The target is 7,8-dihydroneopterin aldolase from the Bacteroidota/Chlorobiota group.

Target sequence: MHGTVRLINAVFYGHHGVMEEENHLGGRYEVDVEADLDLADAVASDDLHDTINYEAIYDIVKAQVTEHEYALIERLAGLIVQEVAAAYPALDAVEVTVRKIGPPVGGLADRSEVTLRHEP

Starting minibinder sequence: GKLTREELLHIVNHLRFIVKDPDFDYGEKLKKALEYYNKKYPGASEYFKPDMSQEEVKEVIKKIKEQQ

In silico complex, binder last:
């Protein structure tokens, strides 16, 4: 019984980017994490150890967004992917979307975002 | 000097989300942003002053966007 566990729109304040004002002033970041796995054991057992702990995923994302300053949101997303995959080696896939809200560009854009998917 | 349109919208796109963020201390973050942009872009003072309120900033942004 394969399924998907999602943490949707985890919100943090971060200081990522190539622009000085992004590093100095920061901005709002929104992150989705999607994990595909076999859930048969979790359905049968009702045991947290048989599924993905979304609080652990939240903590991984929080640390990456708030404790570091990367130039590229691609790197931020990639490191979250790698850390989640390392924490849950039995996953079929992990997909991470990172959204930078209100990037300082020479025009109006609500956000820039990247989605990375890894299939171990 | 005087801001180009591109420099003005650069500032505007960043500020417009700071001023409306319901989840973080936007008062302190707005104050820091206004001070930063006034230092980096002397022409920013034509539109944004360091002591502007959230509502004053929103109104200025609205007028700038209407010129597009």
């Amino acid at each position: 019984m394969h399924g998907t566990v999602r943490l949707i729109n985890a919100v943090f304040y971060g200081h990522h980017g190539v622009m000085e004002e992004e590093n100095h002033l920061g901005g709002r970041y929104e992150v989705d994490v999607e994990a595909d796995l076999d859930l048969a054991d979790a359905v049968a057992s009702d045991d947290l150890h048989d599924t993905i702990n979304y609080e652990a995923i939240y903590d991984i994302v929080k640390a990456q967004v708030t404790e570091h300053e990367y130039a590229l949101i691609e790197r931020l997303a990639g490191l979250i992917v790698q850390e989640v995959a390392a924490a849950y080696p039995a996953l079929d896939a992990v997909e991470v979307t990172v959204r930078k809200i209100g990037p300082p560009v020479g025009g109006l854009a609500d956000r820039s975002e990247v989605t990375l998917r890894h299939e171990p | 000097g005087k801001l180009t349109r591109e420099e003005l919208l650069h500032i505007v796109n960043h500020l417009r989300f700071i001023v409306k963020d319901p989840d973080f201390d936007y008062g302190e973050k707005l104050k820091k942003a206004l001070e930063y942009y006034n230092k980096k872009y002397p022409g920013a003072s034509e539109y944004f002053k360091p002591d502007m309120s959230q509502e004053e900033v929103k109104e200025v942004i609205k007028k700038i966007k209407e010129q597009q």

All structures and binding effects described here are computed predictions, not measurements.

The first variant, Glu6Tyr, is predicted to leave binding about the same. Position 6, in the binder's first helix, rests against target Gly106 whether it holds glutamate or tyrosine. Trading a negative charge for an aromatic ring finds no new partner, and the starting design remains the best design so far.

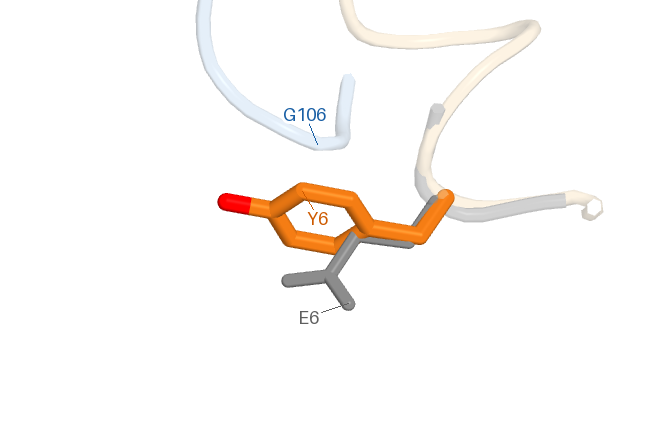
Binder edit Glu6Tyr beside target Gly106, with the old side chain in gray, the new one in orange and the target in blue. Dashes in these pictures mark polar contacts in a single prediction; only those that persist from model to model count as bonds in the text.

Asn13Leu, further along the first helix, is predicted to destabilize the complex greatly. The binder's asparagine hydrogen-bonds to the backbone of target Pro103 and Ala109 and lies against Leu108 and Ala109 in the same loop. Leucine is similar in size, but its side chain cannot form hydrogen bonds, so it probably leaves those backbone groups unsatisfied. The variant has no reliably modelled binding arrangement in which to check this, and it is dropped.

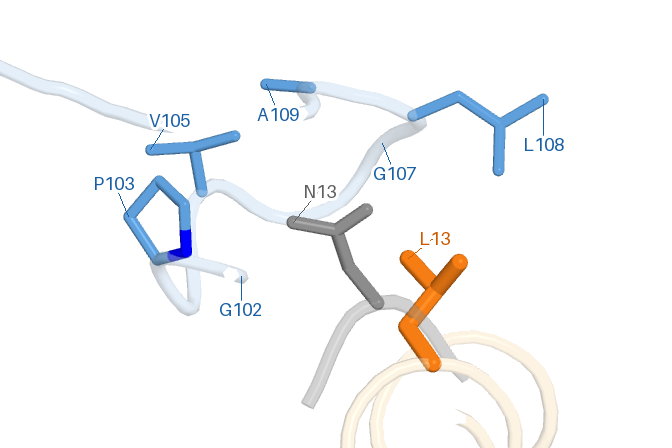
Binder edit Asn13Leu with target loop residues including Pro103, Leu108 and Ala109.

Glu6Tyr/His10Thr/Phe17His comes out ahead in the prediction. All three edits lie in the first helix. Binder Tyr6 now touches target Val105 as well as Gly106. The smaller Thr10 gives up the histidine's hydrogen bonds, including one to target Glu21, but stays against target Pro104 and bonds to the backbone of Gly106. Binder His17 meets target Ile101, Gly102 and Asp110, just as phenylalanine does. Nearby, binder Asn13 gains contact with target Gly107, while binder His14 loses its contact with target Pro104 and its bond to the Gly26 backbone.

A compact residue at 10 and a more polar ring at 17 may suit a loop with so much exposed backbone, but neither edit is tested alone. All three are carried forward.

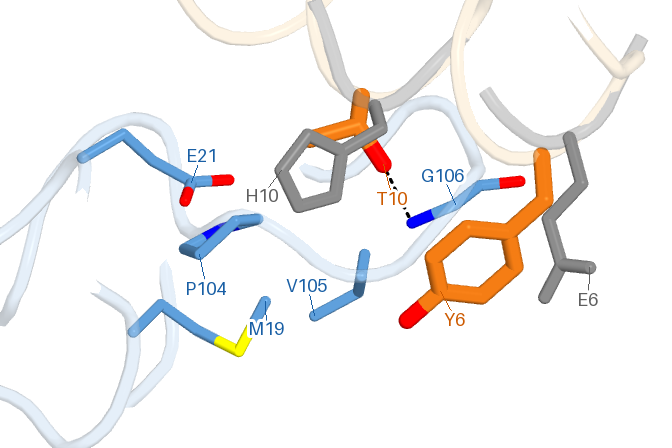
Binder edits His10Thr and Glu6Tyr near target Glu21, Pro104, Val105 and Gly106.

With Asn13Tyr/Lys32His, the design is a far poorer predicted binder, and its position on the target becomes uncertain. The first edit replaces the amide that bonds to the backbone of target Pro103 and Ala109 with a bulky ring. The second removes a lysine in the binder's second helix that lies along target His24 and Leu25 and bonds to the His24 backbone. The earlier leucine result makes position 13 the likelier cause, although both edits could contribute. Neither is kept.

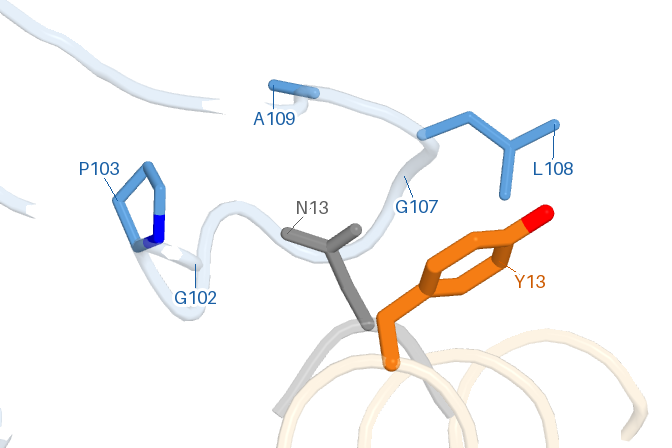
Binder edit Asn13Tyr among target Gly102, Pro103, Gly107, Leu108 and Ala109.

Tyr6Thr/Thr10Gln comes out level with the best design so far in the prediction. Threonine at binder position 6 still touches target Gly106 but no longer reaches Val105. Glutamine at 10 lies against target Pro104 and Val105 and hydrogen-bonds to Glu21 in place of the Gly106 backbone. These exchanges may offset one another, or each may matter little. The binder keeps Tyr6 and Thr10.

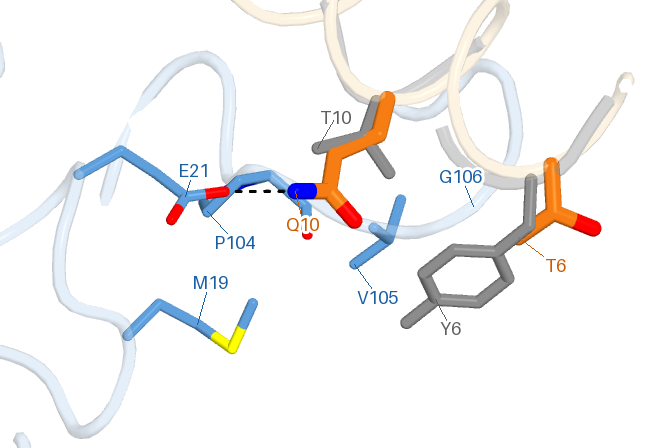
Binder edits Thr10Gln and Tyr6Thr with target Glu21, Pro104, Val105 and Gly106.

His14Val is predicted to strengthen binding. In the best design so far, this first-helix histidine touches only target Leu25, whereas valine sits against target Pro104. Binder Thr10 also gains a hydrogen bond to the backbone of target Val105, and binder Tyr37 gains one to target Glu21, though binder Tyr6 loses touch with Val105. A small nonpolar side chain is a natural partner for a proline ring, and it may let the neighbouring residues settle more favorably. Val14 is carried forward.

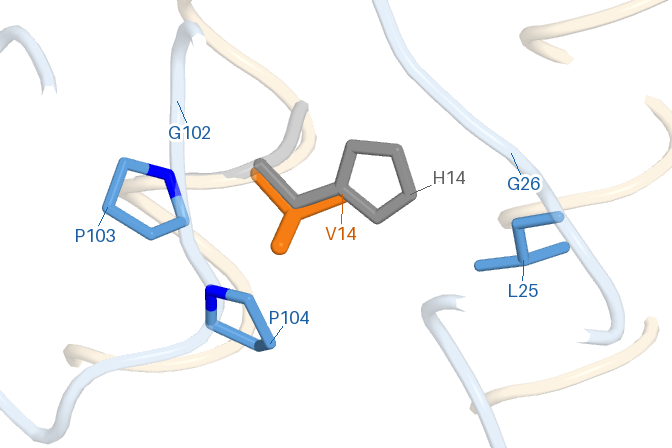
Binder edit His14Val with target residues including Leu25, Gly26 and Pro104.

Leu9Met/Asn13Gln/Lys29Arg/Gln67Ala is predicted to stabilize the complex. The flexible methionine at binder position 9 contacts target Gly106 and Leu108, where leucine contacts Gly107. Binder Gln13 preserves the hydrogen bonds to the backbone of target Pro103 and Ala109, as it carries the same amide as asparagine on a longer arm. In the second helix, Arg29 still lies against target Tyr13 and adds a hydrogen bond to it. Position 67, in the fourth helix, has no lasting target contact before or after.

Binder Arg16 and His17 also gain bonds to the backbone of target Ala109. The added hydrogen bonding is a plausible source of the improvement, but no single edit can be credited. All four enter the best design so far.

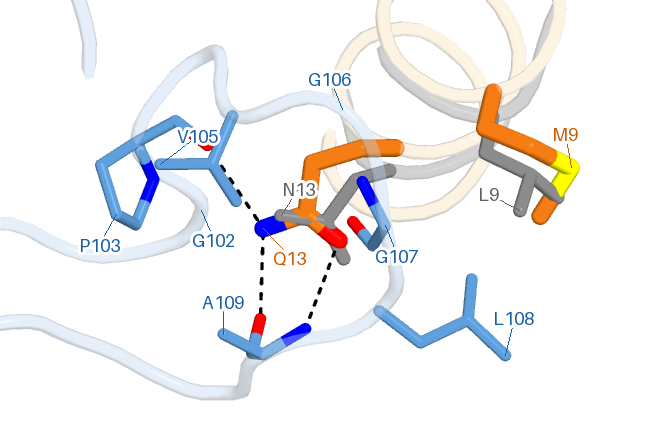
Binder edits Asn13Gln and Leu9Met along target Pro103, Gly106, Leu108 and Ala109.

Phe24Leu/Tyr37His falls far behind in the prediction. Phe24, in the loop between the binder's first two helices, spreads its ring over target strand residues Val11, Phe12, Tyr13 and Arg28. Leucine reaches only Tyr13. Binder Tyr37, in the second helix, bonds to target Glu21 and rests on Glu21 and Leu25, both of which the shorter histidine merely grazes.

New hydrogen bonds appear from binder Asp21 to target Tyr13 and from binder Tyr41 to target Glu21, while binder Arg29 and Lys32 lose their packing against target Tyr13 and His24, respectively. Shrinking two aromatic side chains probably costs more buried surface than the new bonds repay. The variant is set aside.

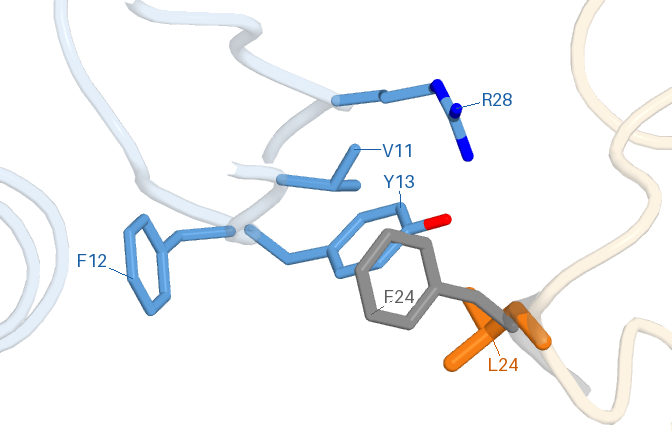
Binder edit Phe24Leu facing target Val11, Phe12, Tyr13 and Arg28.

Val60Thr is predicted to be harmless, with no real gain. This fourth-helix position makes no persistent contact with the target as either residue, and the two side chains are similar in shape. Binder Gln13 stops packing against target Ala109, apparently at little cost. Val60 stays.

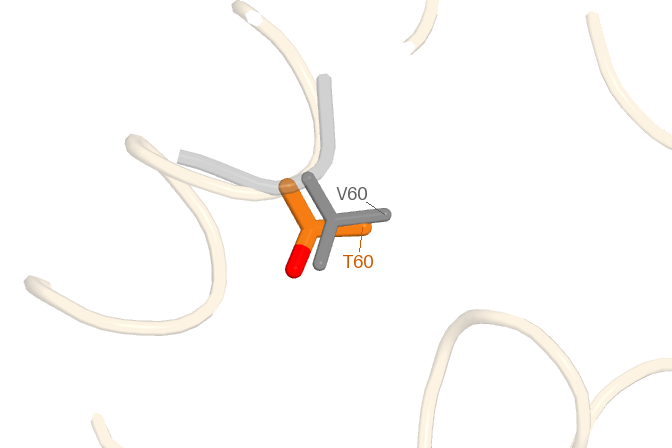
Binder edit Val60Thr, with no target residue close enough to be drawn.

His17Leu is predicted to weaken binding sharply. The binder's histidine touches target Gly102 and Asp110 and hydrogen-bonds to the Ala109 backbone. Leucine keeps the packing and extends it to target Ile101, but cannot make the bond. Binder Arg16 loses its own bond to Ala109, and binder Tyr36 no longer packs against target Glu20.

The site seems to ask for more than nonpolar bulk. The starting phenylalanine also lacks the hydrogen bond, so a flat ring may matter alongside polarity. His17 is retained.

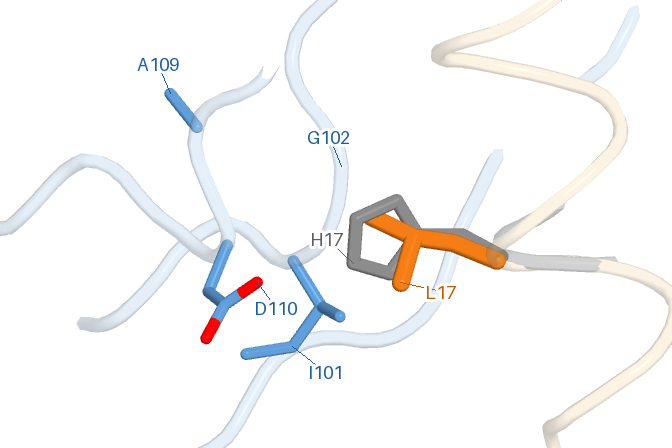
Binder edit His17Leu beside target Ile101, Gly102, Ala109 and Asp110.

Met9Gly/Arg29His/Tyr36Leu/Lys65Arg is predicted to be very harmful. No dependable structure of the complex emerges, so only the old contacts can be read. Binder Met9 and Lys65, in the first and fourth helices, both touch target Leu108, and binder Arg29 bonds to target Tyr13. Binder Tyr36, in the second helix, lies across target Glu20, Glu21, His24 and Leu25, with hydrogen bonds to Glu20 and the Glu21 backbone.

Glycine removes a side chain and tends to loosen a helix, while leucine lacks tyrosine's ring and hydroxyl. The damage could come from several places, and none of these edits is kept.

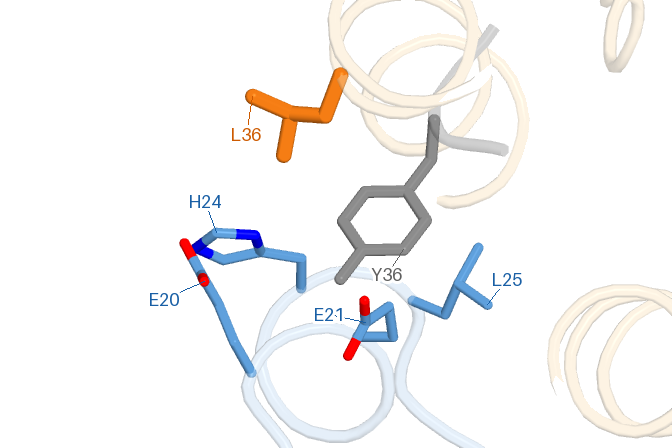
Binder edit Tyr36Leu with target Glu20, Glu21, His24 and Leu25.

Val14Ile makes no appreciable difference to predicted binding. Both branched, nonpolar side chains rest on target Pro104, and isoleucine's extra carbon finds no additional partner. The site appears to have room for either, and the binder keeps Val14.

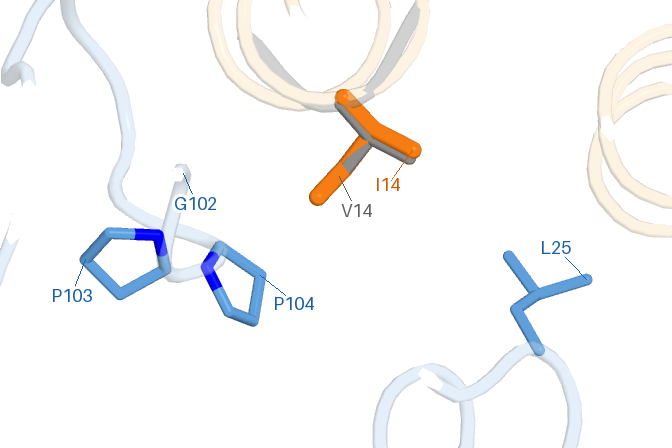
Binder edit Val14Ile near target Leu25, Gly102, Pro103 and Pro104.

Met9Trp/Gln13Trp/Tyr36His is a much poorer predicted binder and cannot be placed on the target with any certainty. Two very large rings replace slender binder side chains that fit against the target loop around Gly106 and Ala109, and the amide that bonds to the backbone of target Pro103 and Ala109 is gone. Crowding and lost hydrogen bonds are likely causes, in line with the other variants that lack an amide at 13. The smaller ring at binder position 36 may add to the loss. The best design so far stands.

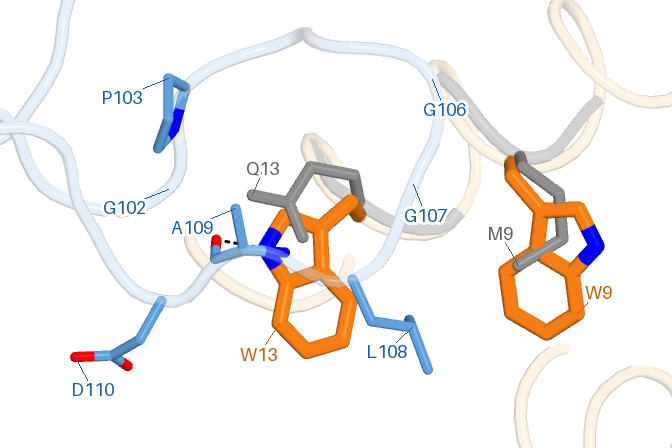
Binder edits Gln13Trp and Met9Trp with target residues including Pro103, Gly106, Leu108 and Ala109.

Tyr36His on its own is predicted to destabilize the complex. The binder's histidine still touches target Glu20, Glu21 and His24, but it misses Leu25 and forms neither of tyrosine's hydrogen bonds, to Glu20 and to the Glu21 backbone. Tyrosine's length and hydroxyl therefore seem well matched to this helical patch, and Tyr36 stays. The loss is smaller than in the preceding variant, which suggests that the pair of tryptophans does harm of its own.

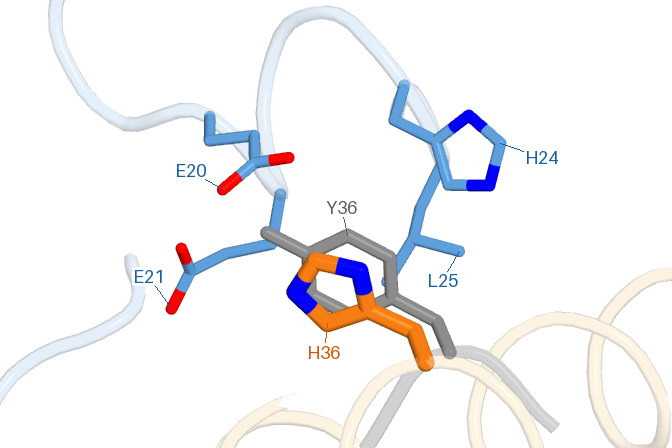
Binder edit Tyr36His against target Glu20, Glu21, His24 and Leu25.

Tyr26Pro/Glu28Lys is predicted to be helpful. Both positions lie early in the binder's second helix, and neither holds a steady contact with the target before or after. The only new contact is between binder Gln13 and target Val105, so the contacts do little to explain the result. Proline can favor the start of a helix, and lysine reverses a charge, so an indirect effect on the binder's shape or electrostatics is possible. Both edits are carried forward.

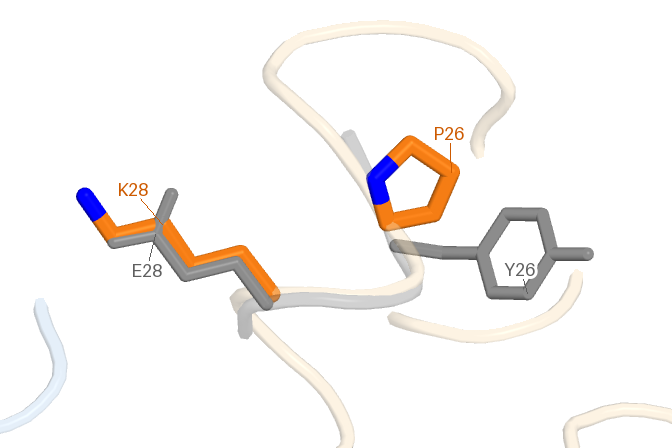
Binder edits Tyr26Pro and Glu28Lys, with no target residue near enough to be drawn.

For Thr10Leu/Tyr37Arg, binding is predicted to weaken greatly. Leucine at binder position 10 stays against target Pro104 and Val105 but loses threonine's hydrogen bond to the Val105 backbone. Arginine at 37 forms a salt bridge with target Glu21 but gives up Leu25. In addition, binder Gln13 loses contact with target Val105 and Leu108, and binder Tyr36 loses its bond to target Glu20. The new charge pair apparently cannot make up for a looser fit at both patches. Either edit could be responsible, and both are dropped.

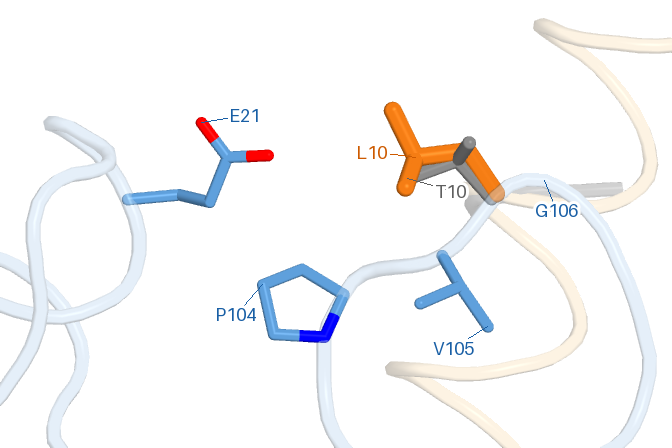
Binder edit Thr10Leu near target Glu21, Pro104, Val105 and Gly106.

Tyr37Phe comes out about even in the prediction. Without the hydroxyl, the hydrogen bond to target Glu21 disappears, but the ring still covers Glu21 and Leu25. Binder Lys40 gains a salt bridge to target Glu20, and binder Gln13 loses contact with target Val105. The ring's packing seems to matter more than its hydrogen bond, though the new salt bridge may compensate. Tyr37 is kept.

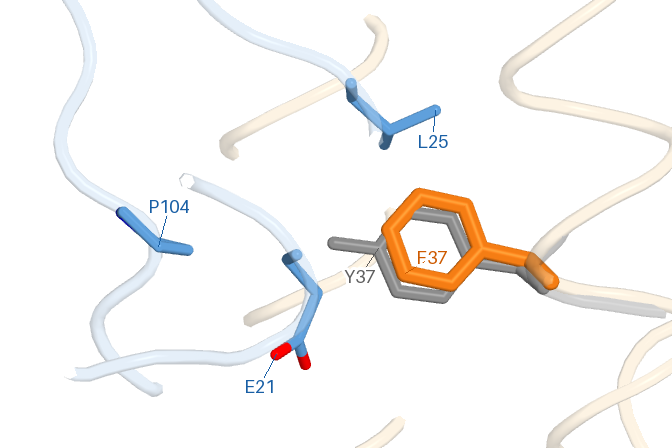
Binder edit Tyr37Phe with target Glu21, Leu25 and Pro104.

Gln13Asn, which restores the starting residue, is predicted to leave binding essentially unchanged. Asparagine makes the same hydrogen bonds to the backbone of target Pro103 and Ala109, while its packing narrows to Gly107 and Leu108. Binder His17 picks up target Ile101 and loses its bond to the Ala109 backbone, which suggests that this bond alone does not explain the cost of His17Leu. At position 13, the amide appears to count for more than chain length. Gln13 remains.

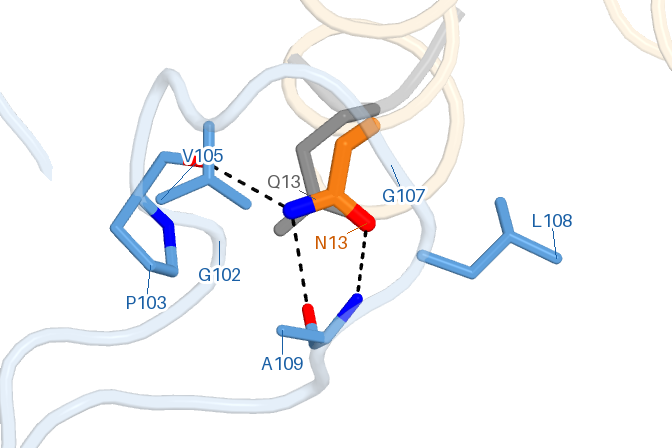
Binder edit Gln13Asn with target residues including Pro103, Gly107, Leu108 and Ala109.

The best design overall is the one reached with Tyr26Pro/Glu28Lys. Relative to the start it carries Glu6Tyr/Leu9Met/His10Thr/Asn13Gln/His14Val/Phe17His/Tyr26Pro/Glu28Lys/Lys29Arg/Gln67Ala. It is a far better predicted binder than the starting design, and its interface is modelled with confidence.

Final sequence: GKLTRYELMTIVQVLRHIVKDPDFDPGKRLKKALEYYNKKYPGASEYFKPDMSQEEVKEVIKKIKEAQ

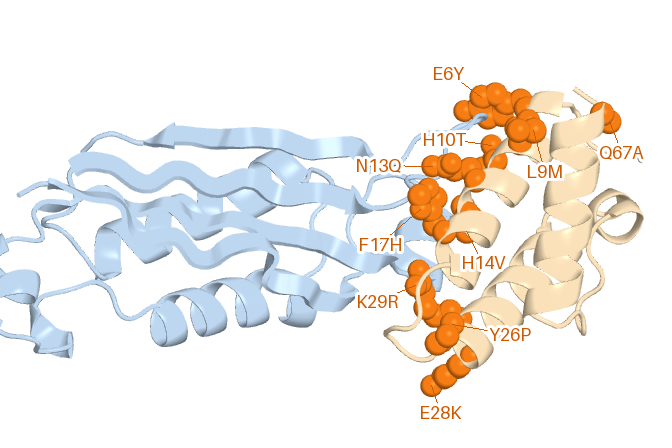
The whole final complex, with the target in pale blue, the binder in pale orange and the side chains that differ from the start as orange spheres.

Along the target loop from Gly102 to Asp110, the predictions favor a binder helix that offers hydrogen bonds to exposed backbone. The clearest preference is for an amide, asparagine or glutamine, at binder position 13. Histidine is strongly preferred to leucine at 17, and valine or isoleucine at 14 suits target Pro104. Threonine or glutamine can supply a hydrogen bond from position 10, while position 6 is permissive.

On the target's helical patch of Glu20, Glu21, His24 and Leu25, the predictions favor aromatic binder residues: tyrosine at 36 and either tyrosine or phenylalanine at 37. The strand surface around target Tyr13 is met by the ring of binder Phe24 and by Arg29, though neither is tested alone. The modelled complex also pairs binder Arg16 with target Asp110, binder Asp21 and Asp23 with target Arg28, and binder Lys40 with target Glu21, but no edit probes these salt bridges directly.

The predictions argue most directly against leucine at binder positions 13 and 17 and histidine at 36. Combined edits also cast doubt on bulky rings at 9 and 13, leucine at 10 or 24, and histidine or arginine at 37. Overall, they favor keeping polar groups where the target exposes its backbone and full-sized aromatic rings where it offers a broad surface.